# Designing a minibinder for the phosphatase SixA

A phenylalanine sits beside a tryptophan on one helix of SixA, a phosphohistidine phosphatase from a Clostridiaceae bacterium. Its ring is a landmark of the site explored here with a 69-residue minibinder. Structures and outcomes alike are computed, not measured: each effect reflects how a structure prediction model rates the interface.

Target sequence: MNIILVRHAKAEQSFSKPDIQRDLNPNGKKDIRKKAQRLTEKLEKENKLYCFSSSANRARQTAEIIIEELEQQSFQIEKIEDLGIYHGDFTLVENELYNFENNDTLLIVGHQPTLSFWAREWSDNYISFSTGDMACFKILSESPLKAEFLWKIE

Starting binder: MLEEYFPDAAAYERFLEEVDYLLSQLREAREELKASGGKDEEIARRVRMLEDMLIFTIEYALSNDYRDV

Predicted structure:
Amino acid sequence: MNIILVRHAKAEQSFSKPDIQRDLNPNGKKDIRKKAQRLTEKLEKENKLYCFSSSANRARQTAEIIIEELEQQSFQIEKIEDLGIYHGDFTLVENELYNFENNDTLLIVGHQPTLSFWAREWSDNYISFSTGDMACFKILSESPLKAEFLWKIE
Amino acid sequence: MLEEYFPDAAAYERFLEEVDYLLSQLREAREELKASGGKDEEIARRVRMLEDMLIFTIEYALSNDYRDV
């Protein structure tokens, strides 16, 4: 089973709305669409795909673009929104891992610094994420969660 | 001043909100651990995780690479 950590794409710098409501900017949308196309080259269609997303608009919109690109390539992917990811609490995701099969792939669209924190906790690797970056890990054990870093799309 | 490590005031405010959230979660978890008599391993692990996340968040901010860009 694989986990792919995704930092949401570049968002607007608006101060006039709550942070959770900031939207992707046009360059962020363009960038993540290109990265999602590269992602399709690394995935196998036989595997079930699941996308956990922070409830922040910028993360949800990032996930939607990724899902659109994957569906255009005939991947089947289920989206799950998880507010805990916005605050960096991945325990809901960790507690769900036993419900997935060995060939499943989980995408998690979240935020820095928590993506780097959890990547280190799982794999002992420090991985820096710019907006739109994706990092893939192979799950080695589930309790505790341990993983091996495989590749990065940047 | 800590604010100087951030690209703008909005990034600093978002950092402060994240720290406030982690502190509130940490206080709640510490109260639960105390109520258990300090014996609940799962609550103790959560306390340590929240402490580590808080430390990591502050260290990340010092690199001028904060969350919202």

That phenylalanine is the target's F117, and the binder's second helix lies against it. Each candidate below mutates the parent, meaning the best design so far, and its mutations carry forward only if it ranks better.

## The binder's helices and the surface around target F117

Q: Binder D52, in helix 2, rests against target F117. What does D52R do?

A: It ranks better and becomes the parent. Arginine keeps the F117 contact and adds a salt bridge to target E121, so a long, positive side chain probably suits this spot better than a short acid.

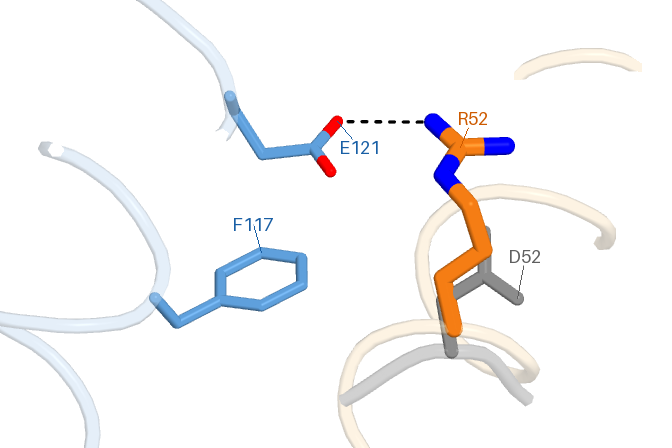
D52R beside target F117 and E121, with the old side chain gray, the new one orange and target residues blue. Only one of the repeated predictions is pictured each time, with dashes for its possible hydrogen bonds; the text counts only contacts that most of the models share.

Q: Binder Y21, in helix 1, touches target H87, while E59, in helix 2, only grazes target R120. How does Y21F/E59P fare?

A: It ranks far worse, and the binder cannot be placed reliably. Proline may disrupt helix 2, though this pair does not separate the two mutations.

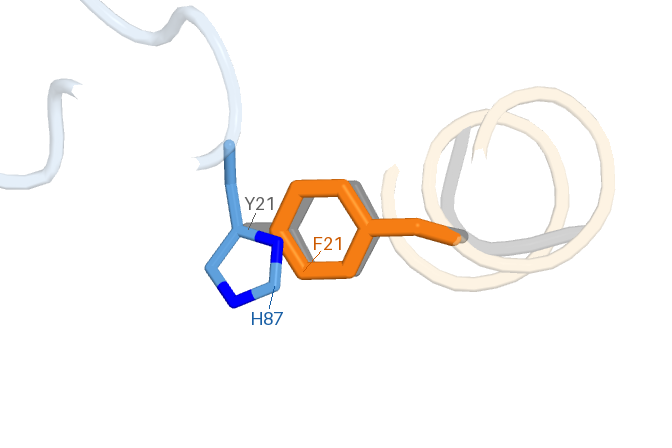
Y21F laid onto the parent's pose, near target H87.

Q: Binder F56, in helix 2, nestles among target P113, S116, F117, R120 and Y126. What happens with F56L?

A: Predicted affinity falls sharply, and no dependable pose emerges. Leucine is hydrophobic too, but probably lacks the size and flat face to span these residues.

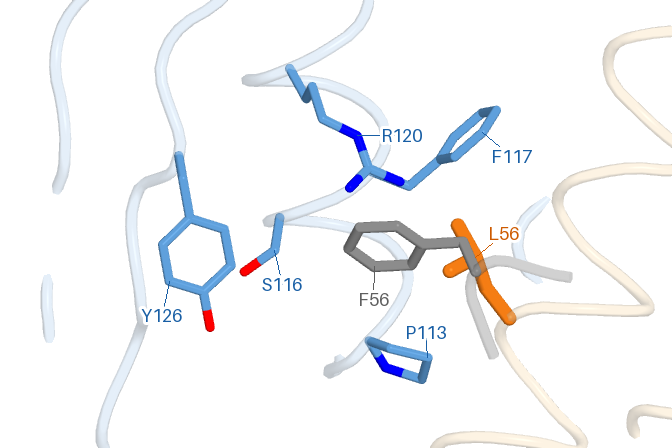
F56L among target P113, S116, F117, R120 and Y126.

Q: Binder M53, in helix 2, lies against target F117 and W118, and loop residue D65 has no lasting contact. What about M53Q/D65E?

A: Predicted binding is improved, and both mutations carry forward. Q53 still touches F117 and hydrogen bonds to the backbone of target G88, while binder Y21 gains a hydrogen bond to target D89. E65 finds no steady partner, making Q53 the likelier contributor, though neither is tested alone.

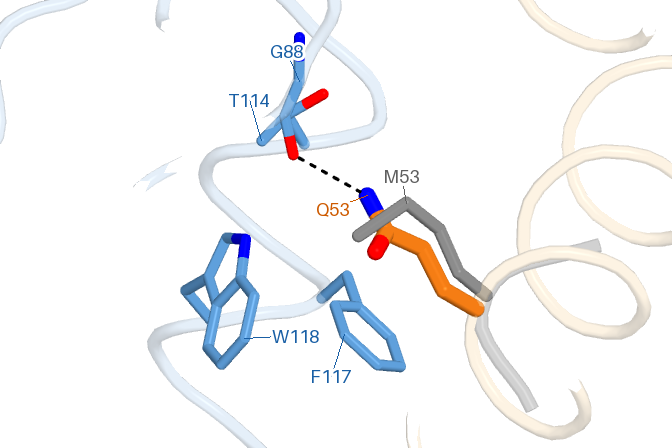
M53Q with target G88, T114, F117 and W118.

Q: In helix 1, binder A10 touches target F15, and Y21 meets target H87 and D89. What comes of A10Q/Y21F?

A: The ranking hardly moves, so the parent stays. Q10 keeps F15 and hydrogen bonds to the backbone of target S14, while F21 keeps its neighbours but loses the hydrogen bond to D89. The changes may cancel, or each may matter little.

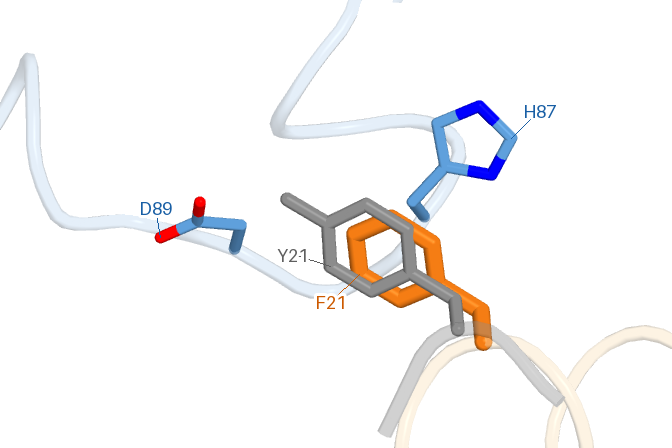
Y21F beside target H87 and D89.

Q: Binder F56 covers the patch around target P113 and F117, and Y66, in the tail loop, just brushes P113. How does F56Q/Y66F compare?

A: Predicted binding is greatly reduced, with no trustworthy pose. Losing the ring at 56 is the likely cause, given F56L, although Y66F could contribute.

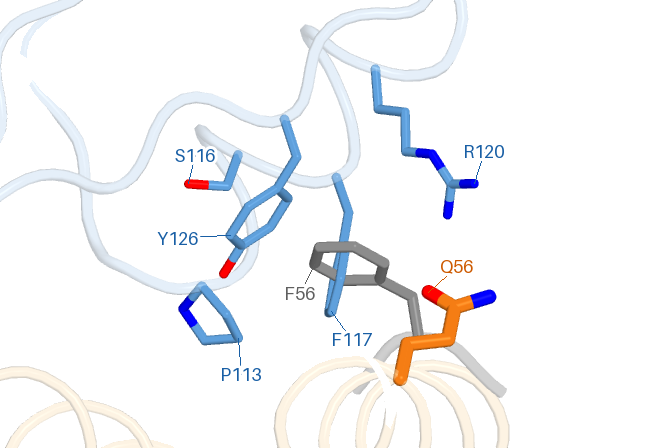
F56Q among target P113, S116, F117, R120 and Y126.

## The target's Y86–D89 stretch and aromatic pair

Q: Binder Y21 hydrogen bonds to target D89, and M49, in helix 2, leans on target F117 and W118. What does Y21F/M49N do?

A: It ranks about level with the parent. The binder adopts a different pose, with F21 against target Y86 and H111 and N49 hydrogen bonded to the backbone of target G88. These contacts may make up for those lost.

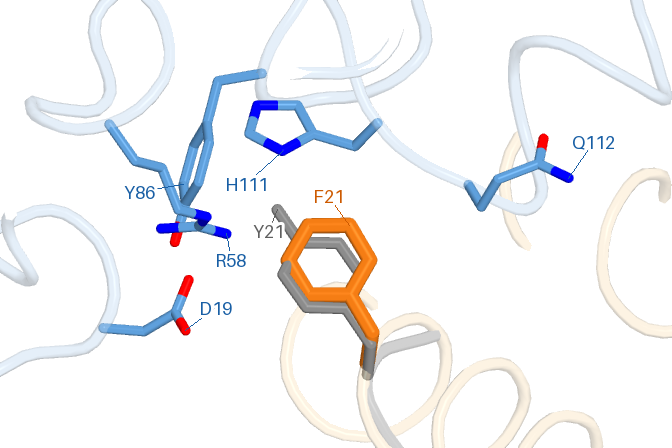
Y21F with the parent laid onto the new pose, near target Y86, H111 and Q112.

Q: Binder R14, in helix 1, forms a salt bridge with target D19 and bonds to the backbone of target Y86, but sits near the target's positive R58. M49 touches the aromatic pair, target F117 and W118. What follows from R14E/M49L?

A: Predicted binding is essentially unchanged. In a shifted pose, E14 pairs with target R7, L49 touches target D89, F117 and W118, and binder Y21 leaves target H87 and D89. One set of contacts apparently substitutes for another.

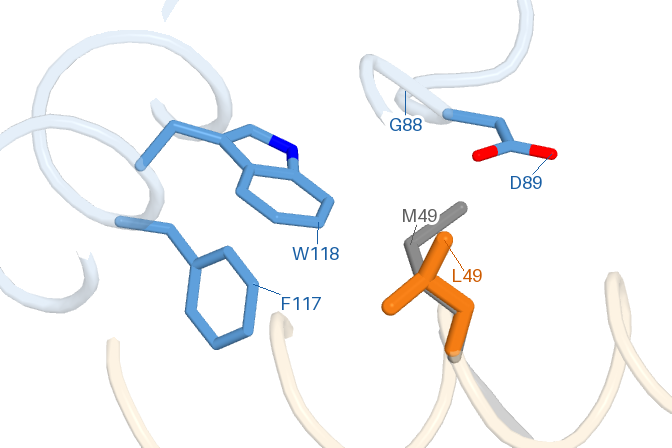
M49L with the parent laid onto the new pose, near target G88, D89, F117 and W118.

Q: Binder R52 touches target F117 and pairs with target E121. How does R52Y do?

A: This candidate ranks far worse. Tyrosine still meets F117, but the salt bridge is gone, and a new one between binder R46 and target D89 does not compensate. As with D52R, positive charge here seems to matter.

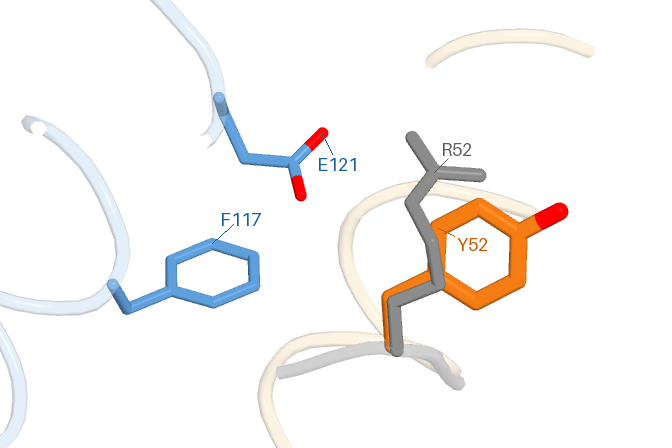
R52Y beside target F117 and E121.

## The binder's ends and the target's loops

Q: Binder A9, early in helix 1, makes only glancing contact with target F15. What is the effect of A9L?

A: Predicted affinity holds about steady. Leucine makes no consistent contact, so its extra bulk probably misses the target.

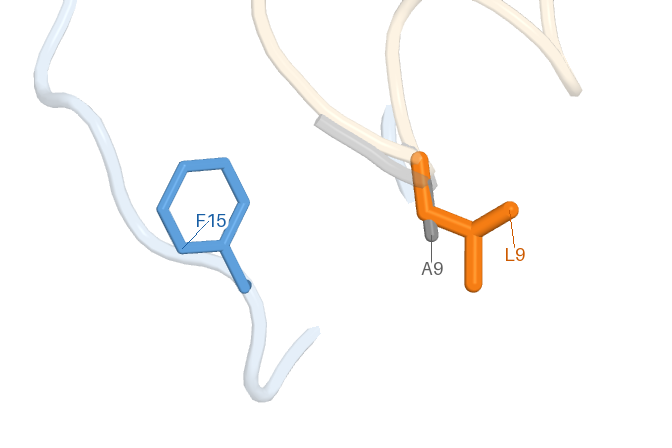
A9L near target F15.

Q: Neither binder D8, in the opening loop, nor I55, in helix 2, steadily touches the target in this parent. What does D8N/I55V bring?

A: Predicted affinity rises, making this the new parent. N8 settles against target F15, while V55 remains without a stable contact. The F15 contact may help, but the gain cannot be assigned to either mutation.

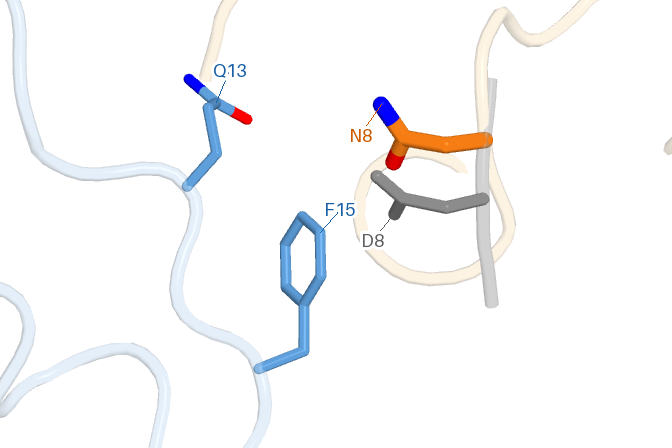
D8N with target Q13 and F15.

Q: In the binder's tail, Y66 now rests on target P113, and the backbone of V69 hydrogen bonds to target H8, R22 and R58. What about Y66W/V69P?

A: The candidate roughly ties with the parent. W66 stays on P113, and P69 keeps only the bond to R22. A new hydrogen bond from binder E18 to target T114 may offset the losses.

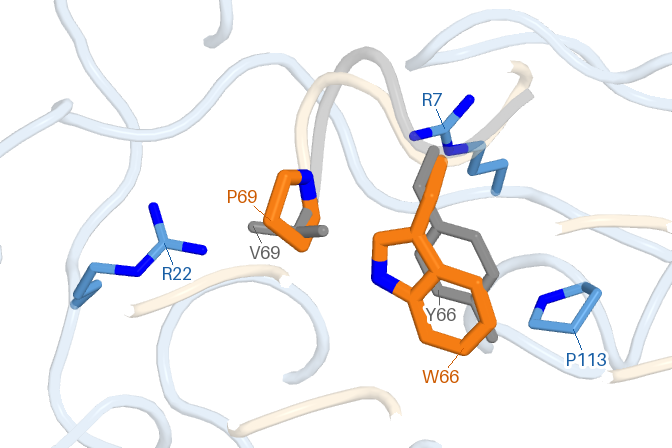
V69P and Y66W with target R7, R22 and P113.

## The helical face from target Y86 to E121

Q: In helix 2, binder R46 hydrogen bonds to target T91, and T57 sits against target P113. How does R46I/T57M fare?

A: Predicted binding is much reduced, and the binder's placement becomes uncertain. Isoleucine cannot make the side-chain hydrogen bond, and methionine may crowd P113. Either or both could be responsible.

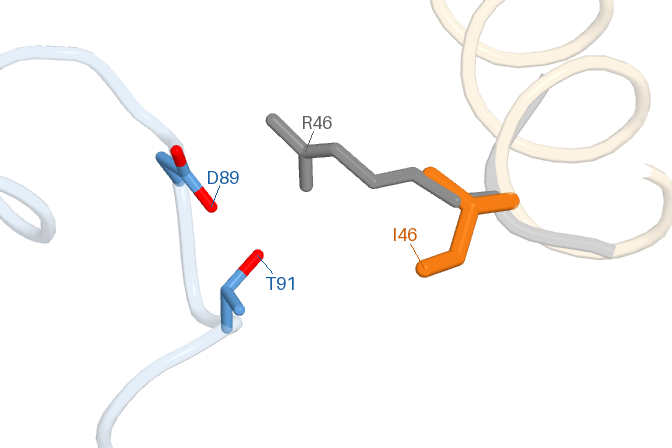
R46I laid onto the parent's pose, near target D89 and T91.

Q: Binder E17, in helix 1, skims target Y86, and M49 lies on target F117 and W118. What happens with E17K/M49Q?

A: It ranks about the same. Q49 keeps both aromatic contacts and hydrogen bonds to target E121, K17 has no steady partner, and binder R46 loses its bond to target T91. Position 49 seems to tolerate a polar side chain.

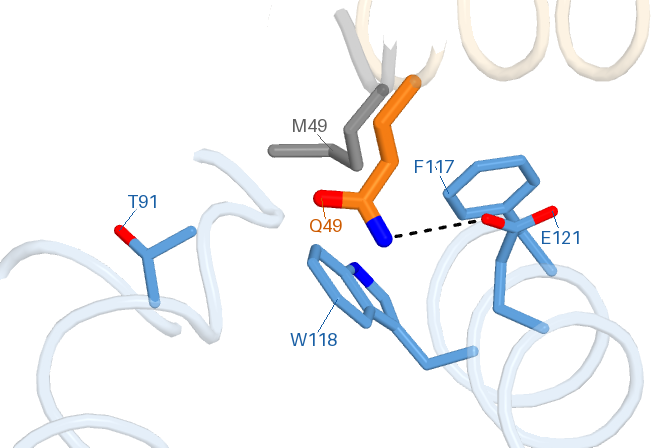
M49Q with target T91, F117, W118 and E121.

Q: Binder Y21 still meets target H87 and D89, and M49 still meets target F117 and W118. What does Y21F/M49N do now that the parent carries D8N/I55V?

A: This time it ranks worse. The pose shifts and F21 again finds target Y86 and H111, but N49 merely grazes target D89, without the earlier bond to G88. Binder A10 also loses target F15, and binder R14 its bond to Y86. The cost of this pair seems to depend on its parent.

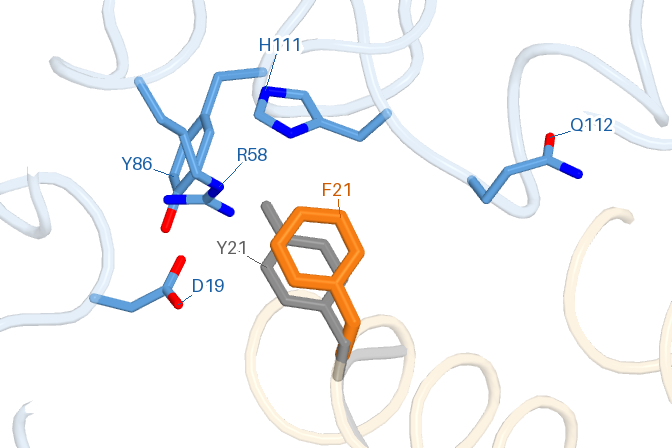
Y21F with the parent laid onto the new pose, near target D19, R58, Y86 and H111.

## Around target F15 and R22

Q: Binder A10 touches target F15, and the backbone of V69 bonds to target H8, R22 and R58. How does A10M/V69I compare?

A: It ranks better, and both mutations are kept. M10 reaches both F15 and R22, while I69 preserves the backbone bonds. Methionine's longer reach is a plausible explanation, though V69I may share the credit.

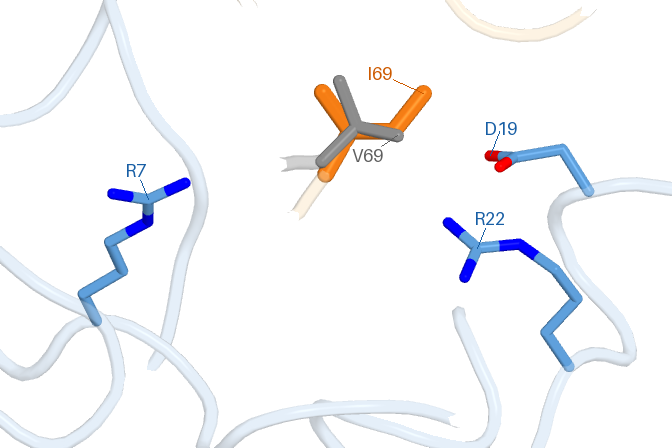
V69I with target R7, D19 and R22.

## The whole interface

The best design combines D8N/A10M/D52R/M53Q/I55V/D65E/V69I. It ranks far better than the start, and its interface is predicted with confidence.

Final binder: MLEEYFPNAMAYERFLEEVDYLLSQLREAREELKASGGKDEEIARRVRMLERQLVFTIEYALSNEYRDI

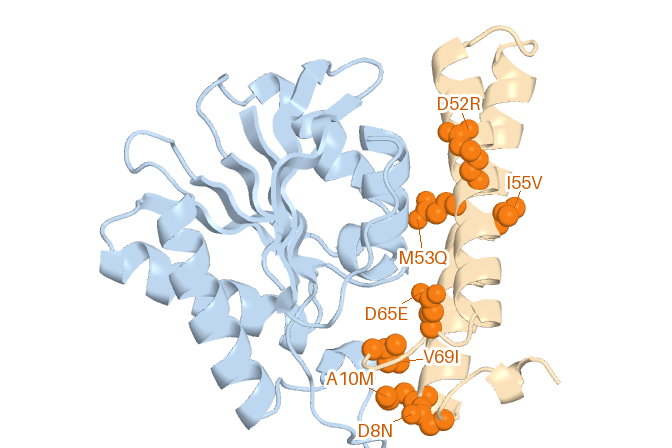
The final complex, with the target pale blue, the binder pale orange and side chains that differ from the start as orange spheres.

The predictions favor a binder anchored by helix 2, with phenylalanine at 56 on the patch around target P113 and F117, and arginine at 52 within reach of target E121. On the evidence of paired mutations, they also favor a glutamine at 53 that bonds to the target's G88 backbone, and asparagine at 8 and methionine at 10 against target F15. The tail hydrogen bonds mainly through its backbone, and binder positions 9 and 49 appear more forgiving.

The changes to avoid are removing the ring at 56 or the positive charge at 52. With less certainty, the predictions also argue against proline within helix 2, against replacing binder R46 and T57 with hydrophobic residues together, and against dropping the hydroxyl of binder Y21 while shortening M49 to asparagine.